Target, a DUF2262 domain-containing protein from Bacillota (possibly a single domain of it): MNFDESLQQYTYEHEGVTFVWDEEPDCDFIDKVELLSKNYQENLNRIINFMLADLKEMYGEVSEEDVKNKLGKPIIDYNQGIVSYCEQTFDDWHLFEFEFLDDQFETLKCFSVNG

Starting antibody Fv: VH: EVQLVESGGGLVQPGGSLRLSCAASGFTLILFATNWVRQAPGKGLEWVGEIGMEIYPGTTHYAESVKGRFTISRDDSKNSLYLQMNSLKTEDTAVYYCARLRQAGLSLRRRGEPESPWGQGTTVTVSS VL: DIVMTQTPLSLSVTPGQPASISCKSSQSLLTSYGFKFLNWVLQKPGQSPQRLIYEVSNRDSGVPDRFSGSGSGTDFTLKISRVEAEDVGVYYCMQAIYPPTFGQGTKLEIK

Structure prediction before any mutation:
């Protein structure tokens, strides 16, 4: 577990997903990390479709495949219920974020494009 | 509590150089995009450039009128932003502000102030 | 670059009367889900600029409710329902989708 100076948060990477905490997590955090990593990957198509209409409005012709290729590695803060994409390649101006309300990413809200 | 304070302005001749500083307090500078904006005497606001959040990874962008002459940098240990101005022209005469212009993202708003601070400005005069 | 055009550039208002400032962008600033990149900034005499309205219609902390922002697409309006002496200054619309750009400013004065 390392503190990331650029994020100003503690971080842990698991299978292509970065997890973050403002304070060092309890030592049993691995169970949650493994669950959310699996569920994120299994529900990626739903997550992409949740964002797709907004991304088309901002960037024009955008397919689901474009989003898969350009979204980059997710950062998950499960204490706040937020997923962030700071490595997206649609542009170099914006941070993409959304809220999730459950561990299966079934209820997604508040997609935002901010910098 | 959230503040930006500029310094380093002054009188300089055309072709000269000047370095402006912007000290941030009450928030961690690298977590936000920060901008330089200038205002010529009696004129409106003009964007000069931006340095992005470190996680972007700190990409800089410049207005066409200053590209190649001005450089934005950041010193994390001093929580400070800099504008290096080279090959100055009389058209660069202005009050220079540092400011946070962009809406912070969801995660950052929860860790920091939702404010959009502007500094008090520092005056640069480029004159023979 | 997204060009922001304000009208009028100067406005003289009797205290207690309404004021309205128009801002037009060269490109749409809104998505279908309301991601809004339009802000209003006020610079009072002798002061640095301060954000007044963000995301088209949200007042910053401490901004009186006589200020309201509205608009969609490319057309935006700032309204002051009853102008007071403390409202004098220059009002700028700005966008923050890519390189931030500002309108020319509207100077508000009291008659």
């Amino acid at each position: 577990m390392n503190f990331d100076e650029s994020l100003q948060q503690y971080t842990y990477e698991h299978e292509g997903v970065t997890f973050v905490w403002d304070e060092e997590p309890d030592c049993d955090f691995i169970d949650k990390v493994e669950l959310l990593s699996k569920n994120y990957q299994e529900n990626l198509n739903r997550i992409i479709n949740f964002m797709l209409a907004d991304l088309k409005e901002m960037y024009g012709e955008v397919s689901e495949e474009d989003v898969k290729n350009k979204l980059g590695k997710p950062i998950i803060d499960y204490n706040q219920g937020i997923v962030s994409y700071c490595e997206q390649t649609f542009d170099d101006w914006h941070l993409f974020e959304f809220e999730f309300l459950d561990d299966q990413f079934e209820t997604l809200k508040c997609f935002s494009v901010n910098g | 509590e959230v503040q930006l304070v500029e310094s380093g302005g002054g009188l300089v001749q055309p072709g000269g150089s000047l370095r402006l500083s912007c000290a941030a307090s009450g928030f961690t500078l690298i977590l936000f995009a920060t901008n330089w904006v200038r205002q010529a005497p009696g004129k409106g606001l003009e964007w000069v450039g931006e340095i992005g959040m470190e996680i972007y990874p700190g990409t800089t962008h410049y207005a066409e009128s200053v590209k190649g002459r001005f450089t934005i940098s950041r010193d994390d240990s001093k929580n400070s932003l800099y504008l290096q101005m080279n090959s100055l022209k009389t058209e660069d005469t202005a009050v220079y502000y540092c400011a946070r212009l962009r809406q912070a993202g969801l995660s950052l708003r929860r860790r920091g102030e939702p404010e959009s601070p502007w500094g008090q400005g520092t005056t640069v005069t480029v004159s023979s | 670059d997204i060009v922001m055009t304000q009208t009028p550039l100067s406005l003289s208002v009797t205290p207690g009367q309404p004021a309205s400032i128009s801002c037009k962008s060269s490109q749409s600033l809104l998505t279908s889900y309301g991601f809004k990149f339009l802000n209003w900034v006020l610079q009072k005499p002798g002061q640095s600029p301060q954000r007044l309205i963000y995301e088209v219609s949200n007042r910053d902390s401490g901004v009186p409710d006589r200020f309201s922002g509205s608009g969609s697409g490319t057309d935006f309006t700032l309204k002051i329902s009853r102008v007071e002496a403390e409202d004098v200054g220059v009002y700028y619309c700005m966008q923050a989708i890519y390189p931030p750009t500002f309108g020319q400013g509207t100077k508000l004065e009291i008659k």

The site on the target includes a loop around Ser6 to Gln8, a helix bearing Asp54 and Glu57, a loop from Asp91 to His94, and strands carrying Ile82, Leu95, Glu97, Glu99 and Ser112 to Asn114. Antibody residues are marked HC (heavy chain) or LC (light chain), and unmarked residues belong to the target. Numbering runs sequentially along each chain and follows no antibody scheme. All structures and binding outcomes here come from prediction, and none is measured. Each step is compared with the working design, the best variant up to that point.

Step 1 combines LC Thr31→Asn in CDR-L1 with LC Ala96→Lys in CDR-L3, and scores far below the starting design. Beforehand, the threonine rests against Glu57 and the alanine only grazes His94. The variant cannot be placed reliably on the target, so its contacts are unknown. A long, charged lysine may not fit beside His94, but the two effects cannot be separated. Neither substitution is kept.

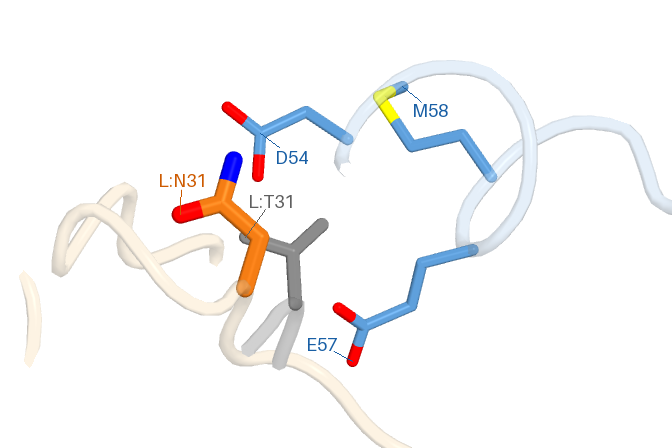
LC Thr31→Asn near Asp54, Glu57 and Met58, with the old side chain gray, the new one orange and target residues blue. Each close-up shows one of several predicted models, with close polar atoms joined by dashes; the description keeps to bonds found in a majority of the models.

Step 2 pairs HC Tyr56→Met in CDR-H2 with LC Tyr33→Ser in CDR-L1, and is predicted to bind better. The methionine retains the tyrosine's contact with His94 and trades Trp93 for Cys86. At LC 33, a ring lying against Ala53 and Asp54 gives way to a serine that hydrogen-bonds to Asp54 through both backbone and side chain, plausibly a better match for a carboxylate. HC Gln103 also gains a main-chain bond with Gly115. Either substitution could be responsible, and both enter the working design.

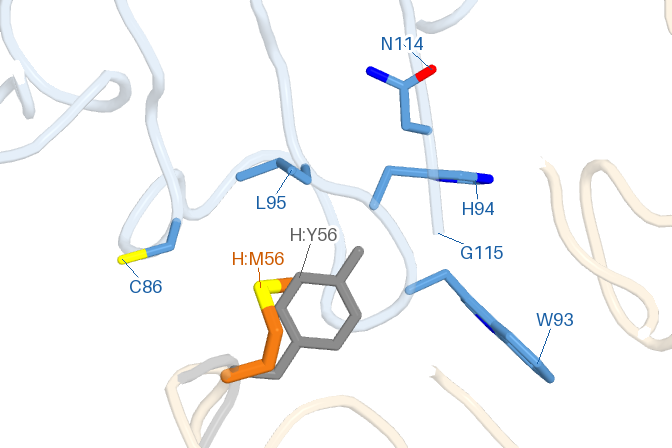
HC Tyr56→Met among target residues including Cys86, Trp93, His94 and Leu95.

In step 3, HC Met53→Trp and HC Arg102→Val together are predicted to destabilize the complex severely. The CDR-H2 methionine touches Leu95 and Gly115, whereas tryptophan reaches only Leu95. In CDR-H3, valine keeps the arginine's contact with Gly115 but loses Trp93, and the bond from HC Gln103 to Gly115 disappears. Extra bulk at one position, shorter reach at the other, or both may be the cause. The pair is dropped.

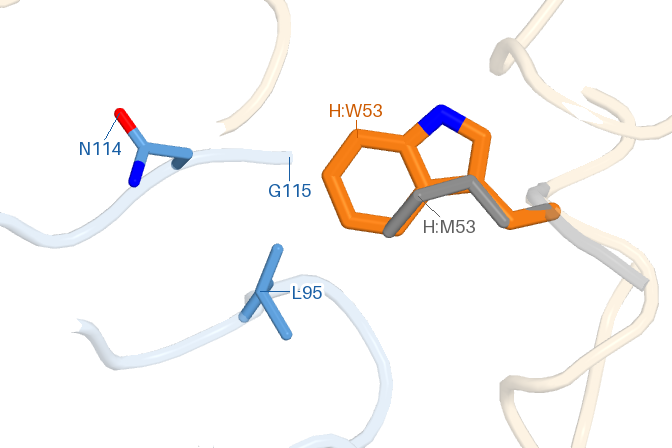
HC Met53→Trp beside target Leu95, Asn114 and Gly115.

Step 4, HC Leu106→Met in CDR-H3, scores about level with the working design. Both residues lie against Ile82 and bond to Glu97 through their backbone, while one side-chain contact shifts from Phe98 to Glu99. A flexible hydrophobic residue of similar size appears to do the same job, and leucine stays.

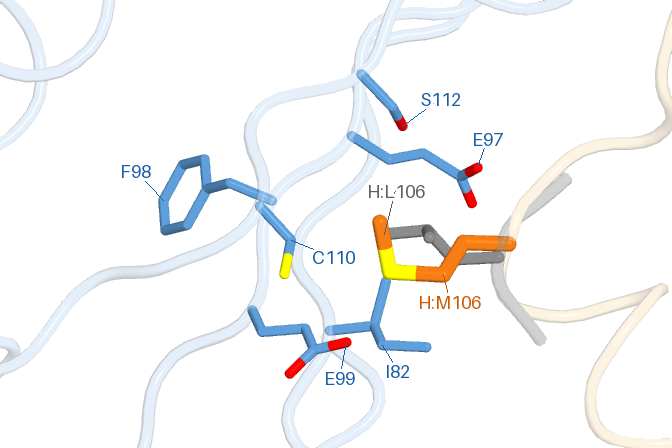
HC Leu106→Met with target Ile82, Glu97, Phe98 and Glu99.

HC Ile55→Phe, step 5, is predicted to be harmless but no help. The ring preserves isoleucine's contacts with Ser6, Leu7 and Cys86 and extends to Leu95, while HC Ile30 loses touch with Ser6. This patch seems to have room for a larger nonpolar group without rewarding it. Isoleucine is retained.

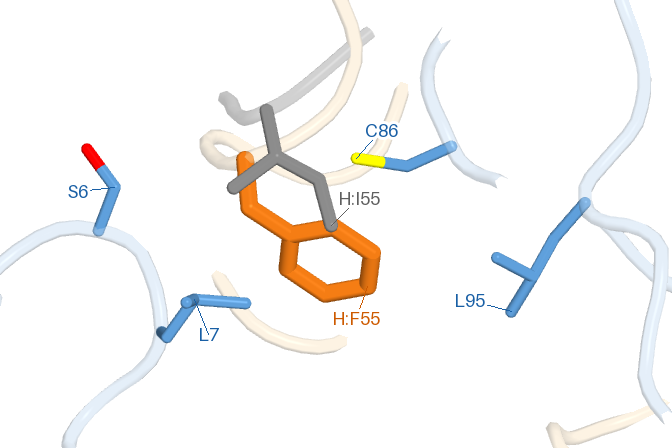
HC Ile55→Phe with target Ser6, Leu7, Cys86 and Leu95.

Step 6 makes HC Met56→Thr, with little change in expected affinity. The shorter threonine still meets Cys86 but no longer reaches His94, and the bond between HC Gln103 and Gly115 is lost. Neither contact therefore looks essential, which suggests that losing that bond does not by itself explain step 3. The working design keeps methionine.

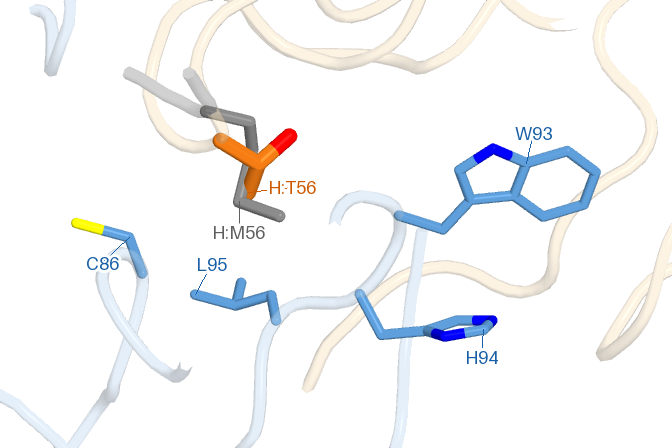
HC Met56→Thr near target Cys86, Trp93, His94 and Leu95.

With LC Thr31→Arg, step 7 is predicted to bind about as well as the working design. Arginine leans on Glu57 as threonine does, without forming a salt bridge, and HC Arg102 picks up a hydrogen bond to His94. Tolerance of so different a residue hints that LC Lys96 is the larger problem in step 1, although asparagine alone is untested. Threonine remains.

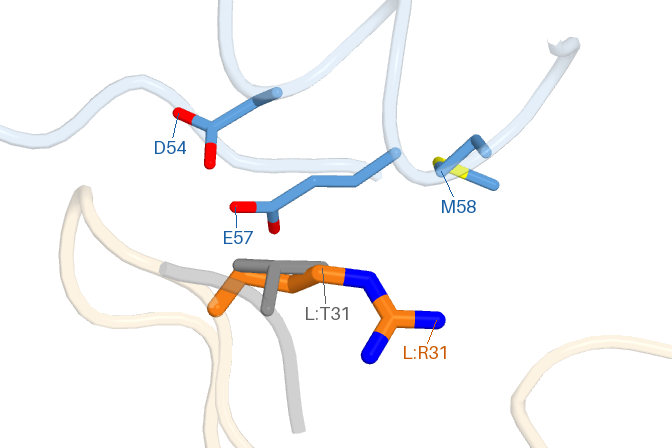
LC Thr31→Arg beside target Asp54, Glu57 and Met58.

Step 8, HC Ile30→Ser in CDR-H1, is expected to reduce affinity. Isoleucine sits against Ser6, while the small, polar serine makes no lasting contact with the target. Lost packing is a likely contributor, but the same contact vanishes without penalty in step 5, so isoleucine may also help shape its own loop. The substitution is discarded.

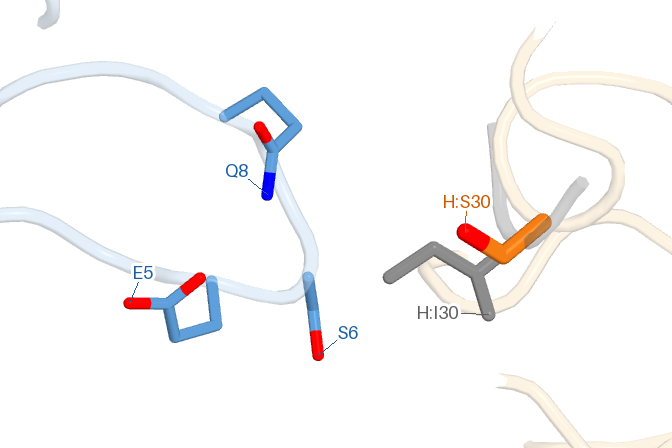
HC Ile30→Ser near target Glu5, Ser6 and Gln8.

In step 9, LC Phe35→Asn in CDR-L1 is predicted to stabilize the complex. Phenylalanine covers Asp54, Phe111, Ser112 and Val113, but its ring has no polar group to offer them. Asparagine stays against Ser112 and Val113 and hydrogen-bonds to Asp54 and to the backbone of Phe111 and Val113. Nearby, LC Thr31 gains its own bond to Asp54. The amide probably succeeds by satisfying exposed polar groups that the ring merely covers. It is carried forward.

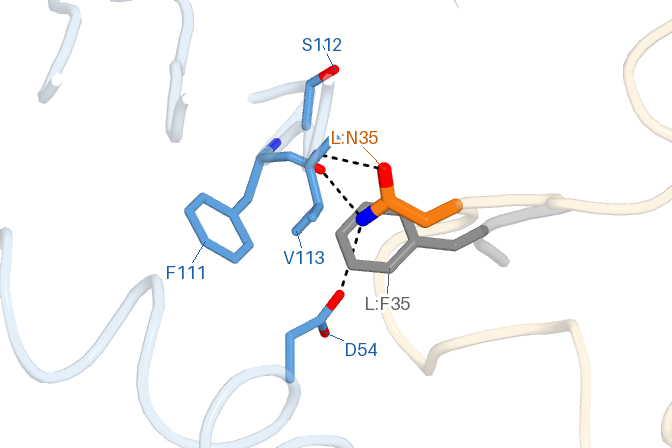
LC Phe35→Asn with target Asp54, Phe111, Ser112 and Val113.

Step 10 introduces HC Gly105→Ser in CDR-H3 and scores above the working design. Serine, like glycine, only brushes Leu95, Glu97 and Asn114, so direct contact does not explain the gain. Further along the loop, HC Ser107 gains hydrogen bonds to Gln80 and Glu97, while HC Arg109 loses its bond to Asn114. Replacing a flexible glycine may favor a loop shape that suits the target. Serine joins the working design.

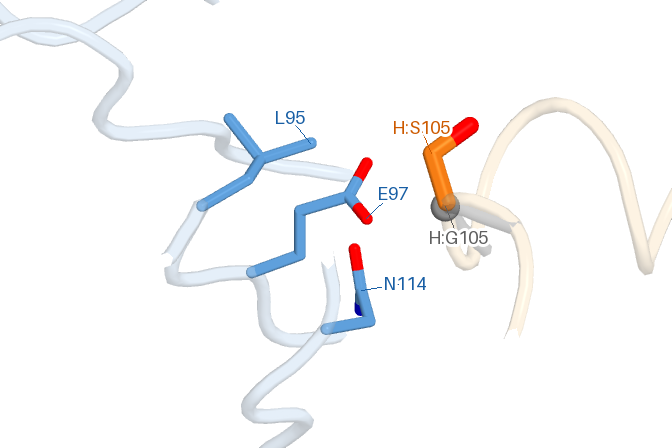
HC Gly105→Ser near target Leu95, Glu97 and Asn114.

HC Arg111→Lys in step 11 leaves predicted binding essentially unchanged. This CDR-H3 arginine forms salt bridges with Asp22 and Asp77 and a hydrogen bond to Gln80, of which lysine keeps only the Asp22 bridge. HC His61 also loses a bond to Asp92, while HC Arg109 regains Asn114. The lost interactions may be offset, or worth little in competition with water. Arginine stays.

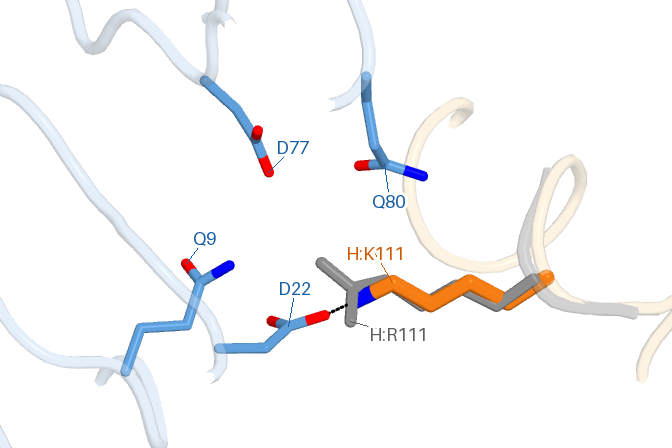
HC Arg111→Lys with target Gln9, Asp22, Asp77 and Gln80.

Step 12 joins HC Leu31→Tyr to LC Phe37→Leu, and the variant is predicted to bind much worse. In CDR-H1, tyrosine meets Gln8 just as leucine does. In CDR-L1, the smaller leucine fails to maintain the phenylalanine's contact with Val113. CDR-H3 changes too, with HC Leu106 leaving Ser112 and HC Ser107 losing its bonds to Gln80. The missing ring is a plausible cause, but the tyrosine cannot be cleared. Both are rejected.

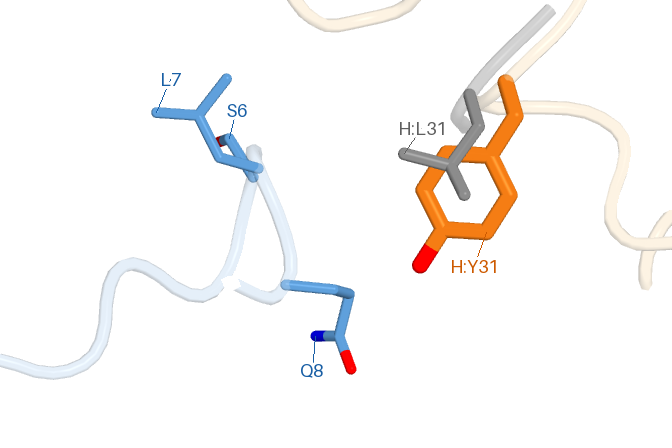
HC Leu31→Tyr beside target Ser6, Leu7 and Gln8.

Step 13, LC Ser32→Lys, is predicted to be harmless. Serine bonds to Glu57 through both its hydroxyl and its backbone, and lysine keeps only the backbone bond, so the hydroxyl appears dispensable. As in step 7, a positive charge near Glu57 yields neither a salt bridge nor a gain. Serine is retained.

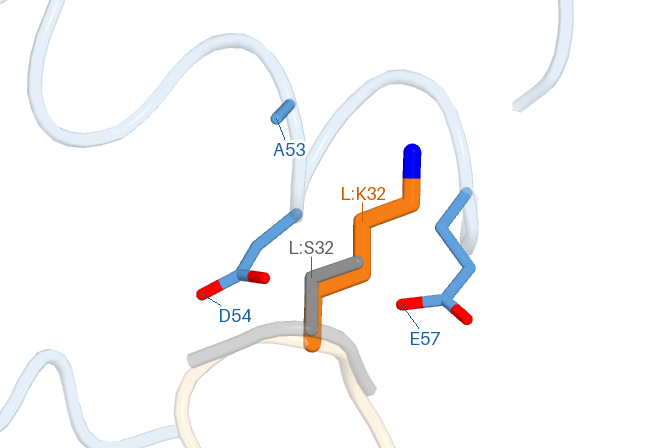
LC Ser32→Lys near target Ala53, Asp54 and Glu57.

In step 14, HC Gly58→Arg and HC Leu106→Arg are together expected to reduce affinity sharply. HC Arg58 forms a salt bridge with Asp92, which glycine hardly reaches. HC Arg106 pairs with Glu99 and bonds to the Cys110 backbone, but gives up leucine's packing on Glu97, Phe98, Glu99 and Ser112. HC Thr59 and HC His61 also lose interactions with Asp92. The new charge pairs apparently cannot repay the lost packing or a disturbed CDR-H2, and either substitution could dominate. Neither is kept.

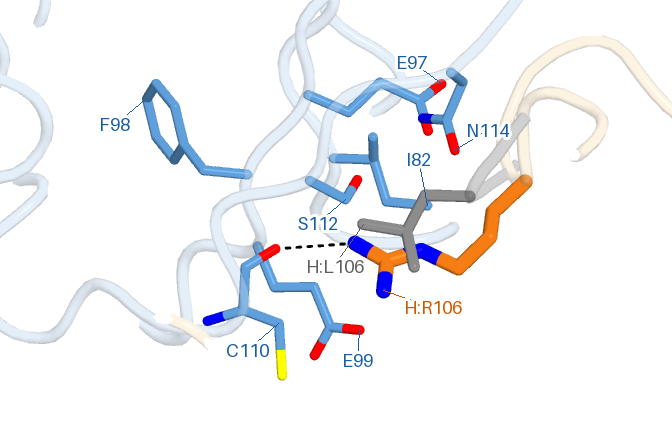
HC Leu106→Arg among target residues including Glu97, Phe98, Glu99, Cys110 and Ser112.

Step 15 makes HC Ser107→Thr and scores on a par with the working design. The backbone bonds to Gln80 and Glu97 persist, the hydroxyl switches from Gln80 to Glu97, and HC Arg111 loses its bridge to Asp77. Main-chain placement seems to matter more here than the hydroxyl's partner. Serine stays.

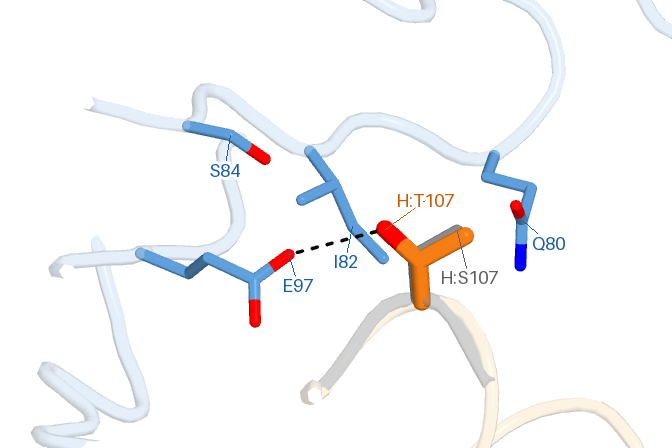
HC Ser107→Thr with target Gln80, Ile82, Ser84 and Glu97.

HC Ile55→Met, step 16, is predicted neither to stabilize nor to destabilize the complex appreciably. Methionine holds Leu7 and Cys86 and exchanges Ser6 for Leu95. Taken with step 5, this suggests a position that accepts nonpolar side chains of various shapes. Isoleucine again remains.

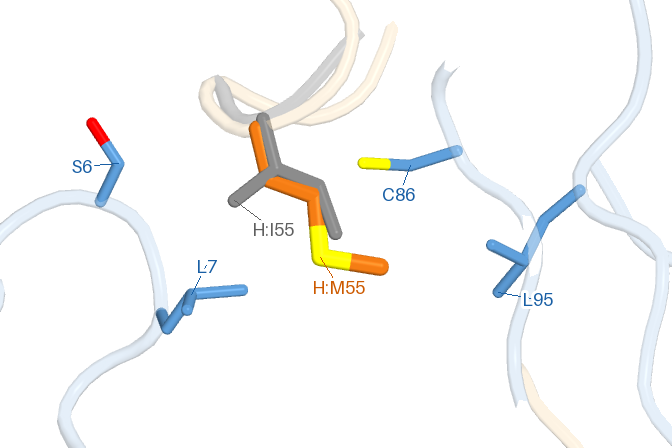
HC Ile55→Met beside target Ser6, Leu7, Cys86 and Leu95.

Step 17, LC Asn35→Tyr, is predicted to be harmful. Tyrosine lies across Phe111, Ser112 and Val113 and still bonds to the Phe111 backbone, but lacks asparagine's bonds to Asp54 and the Val113 backbone. LC Ser32 gains a bond to Asp54, while HC Ser107 and HC Arg111 lose polar contacts. Like phenylalanine, tyrosine seems unable to reproduce the compact amide's network. Asparagine is kept.

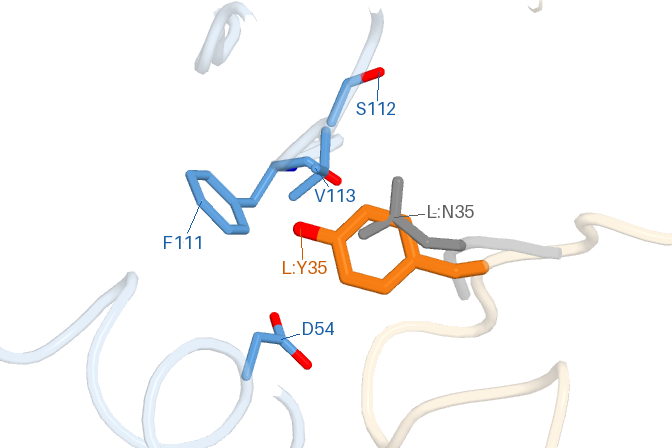
LC Asn35→Tyr with target Asp54, Phe111, Ser112 and Val113.

The best design overall is the working design from step 10, carrying HC Tyr56→Met, HC Gly105→Ser, LC Tyr33→Ser and LC Phe35→Asn. It is predicted to bind far better than the starting design, and its interface is modelled with confidence.

Final design: VH: EVQLVESGGGLVQPGGSLRLSCAASGFTLILFATNWVRQAPGKGLEWVGEIGMEIMPGTTHYAESVKGRFTISRDDSKNSLYLQMNSLKTEDTAVYYCARLRQASLSLRRRGEPESPWGQGTTVTVSS VL: DIVMTQTPLSLSVTPGQPASISCKSSQSLLTSSGNKFLNWVLQKPGQSPQRLIYEVSNRDSGVPDRFSGSGSGTDFTLKISRVEAEDVGVYYCMQAIYPPTFGQGTKLEIK

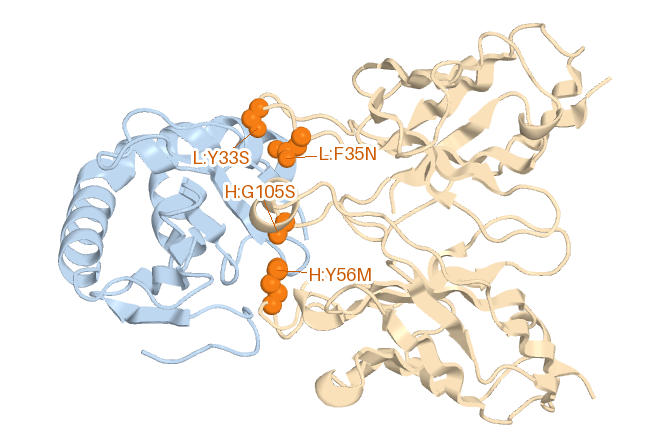
The whole final complex, with the target pale blue, the antibody pale orange and side chains that differ from the start as orange spheres.

Against this target, the predictions favor small hydrogen-bonding side chains where CDR-L1 meets Asp54 and the backbone of Phe111 and Val113. Asparagine at LC 35 is the clearest case, scoring above both aromatic residues tried there. Serine at LC 33 fits the same pattern, although it is tested only alongside HC Met56. In CDR-H3, they favor serine over glycine at HC 105, leucine or methionine at HC 106, and serine or threonine at HC 107, with the loop's backbone bonded to Gln80 and Glu97.

Packing supplies much of the remaining modelled interface. HC Ile30 is preferred to serine beside Ser6, and HC 55 accepts isoleucine, phenylalanine or methionine. Trp93 is surrounded by HC Trp47, HC His61, HC Arg102, LC Tyr98 and LC Pro99, none of which is varied alone. HC 56, HC 111, LC 31 and LC 32 each tolerate the single substitution made there in the later working designs.

The predictions argue for preserving HC Met53, HC Arg102, HC Leu31, LC Phe37, HC Gly58 and LC Ala96, with the caution that this evidence comes from paired substitutions. They give no support to adding positive charge simply because the site is acidic: added arginine or lysine is neutral beside Glu57, and the arginine pair facing Asp92 and Glu99 is predicted to bind far worse despite forming salt bridges.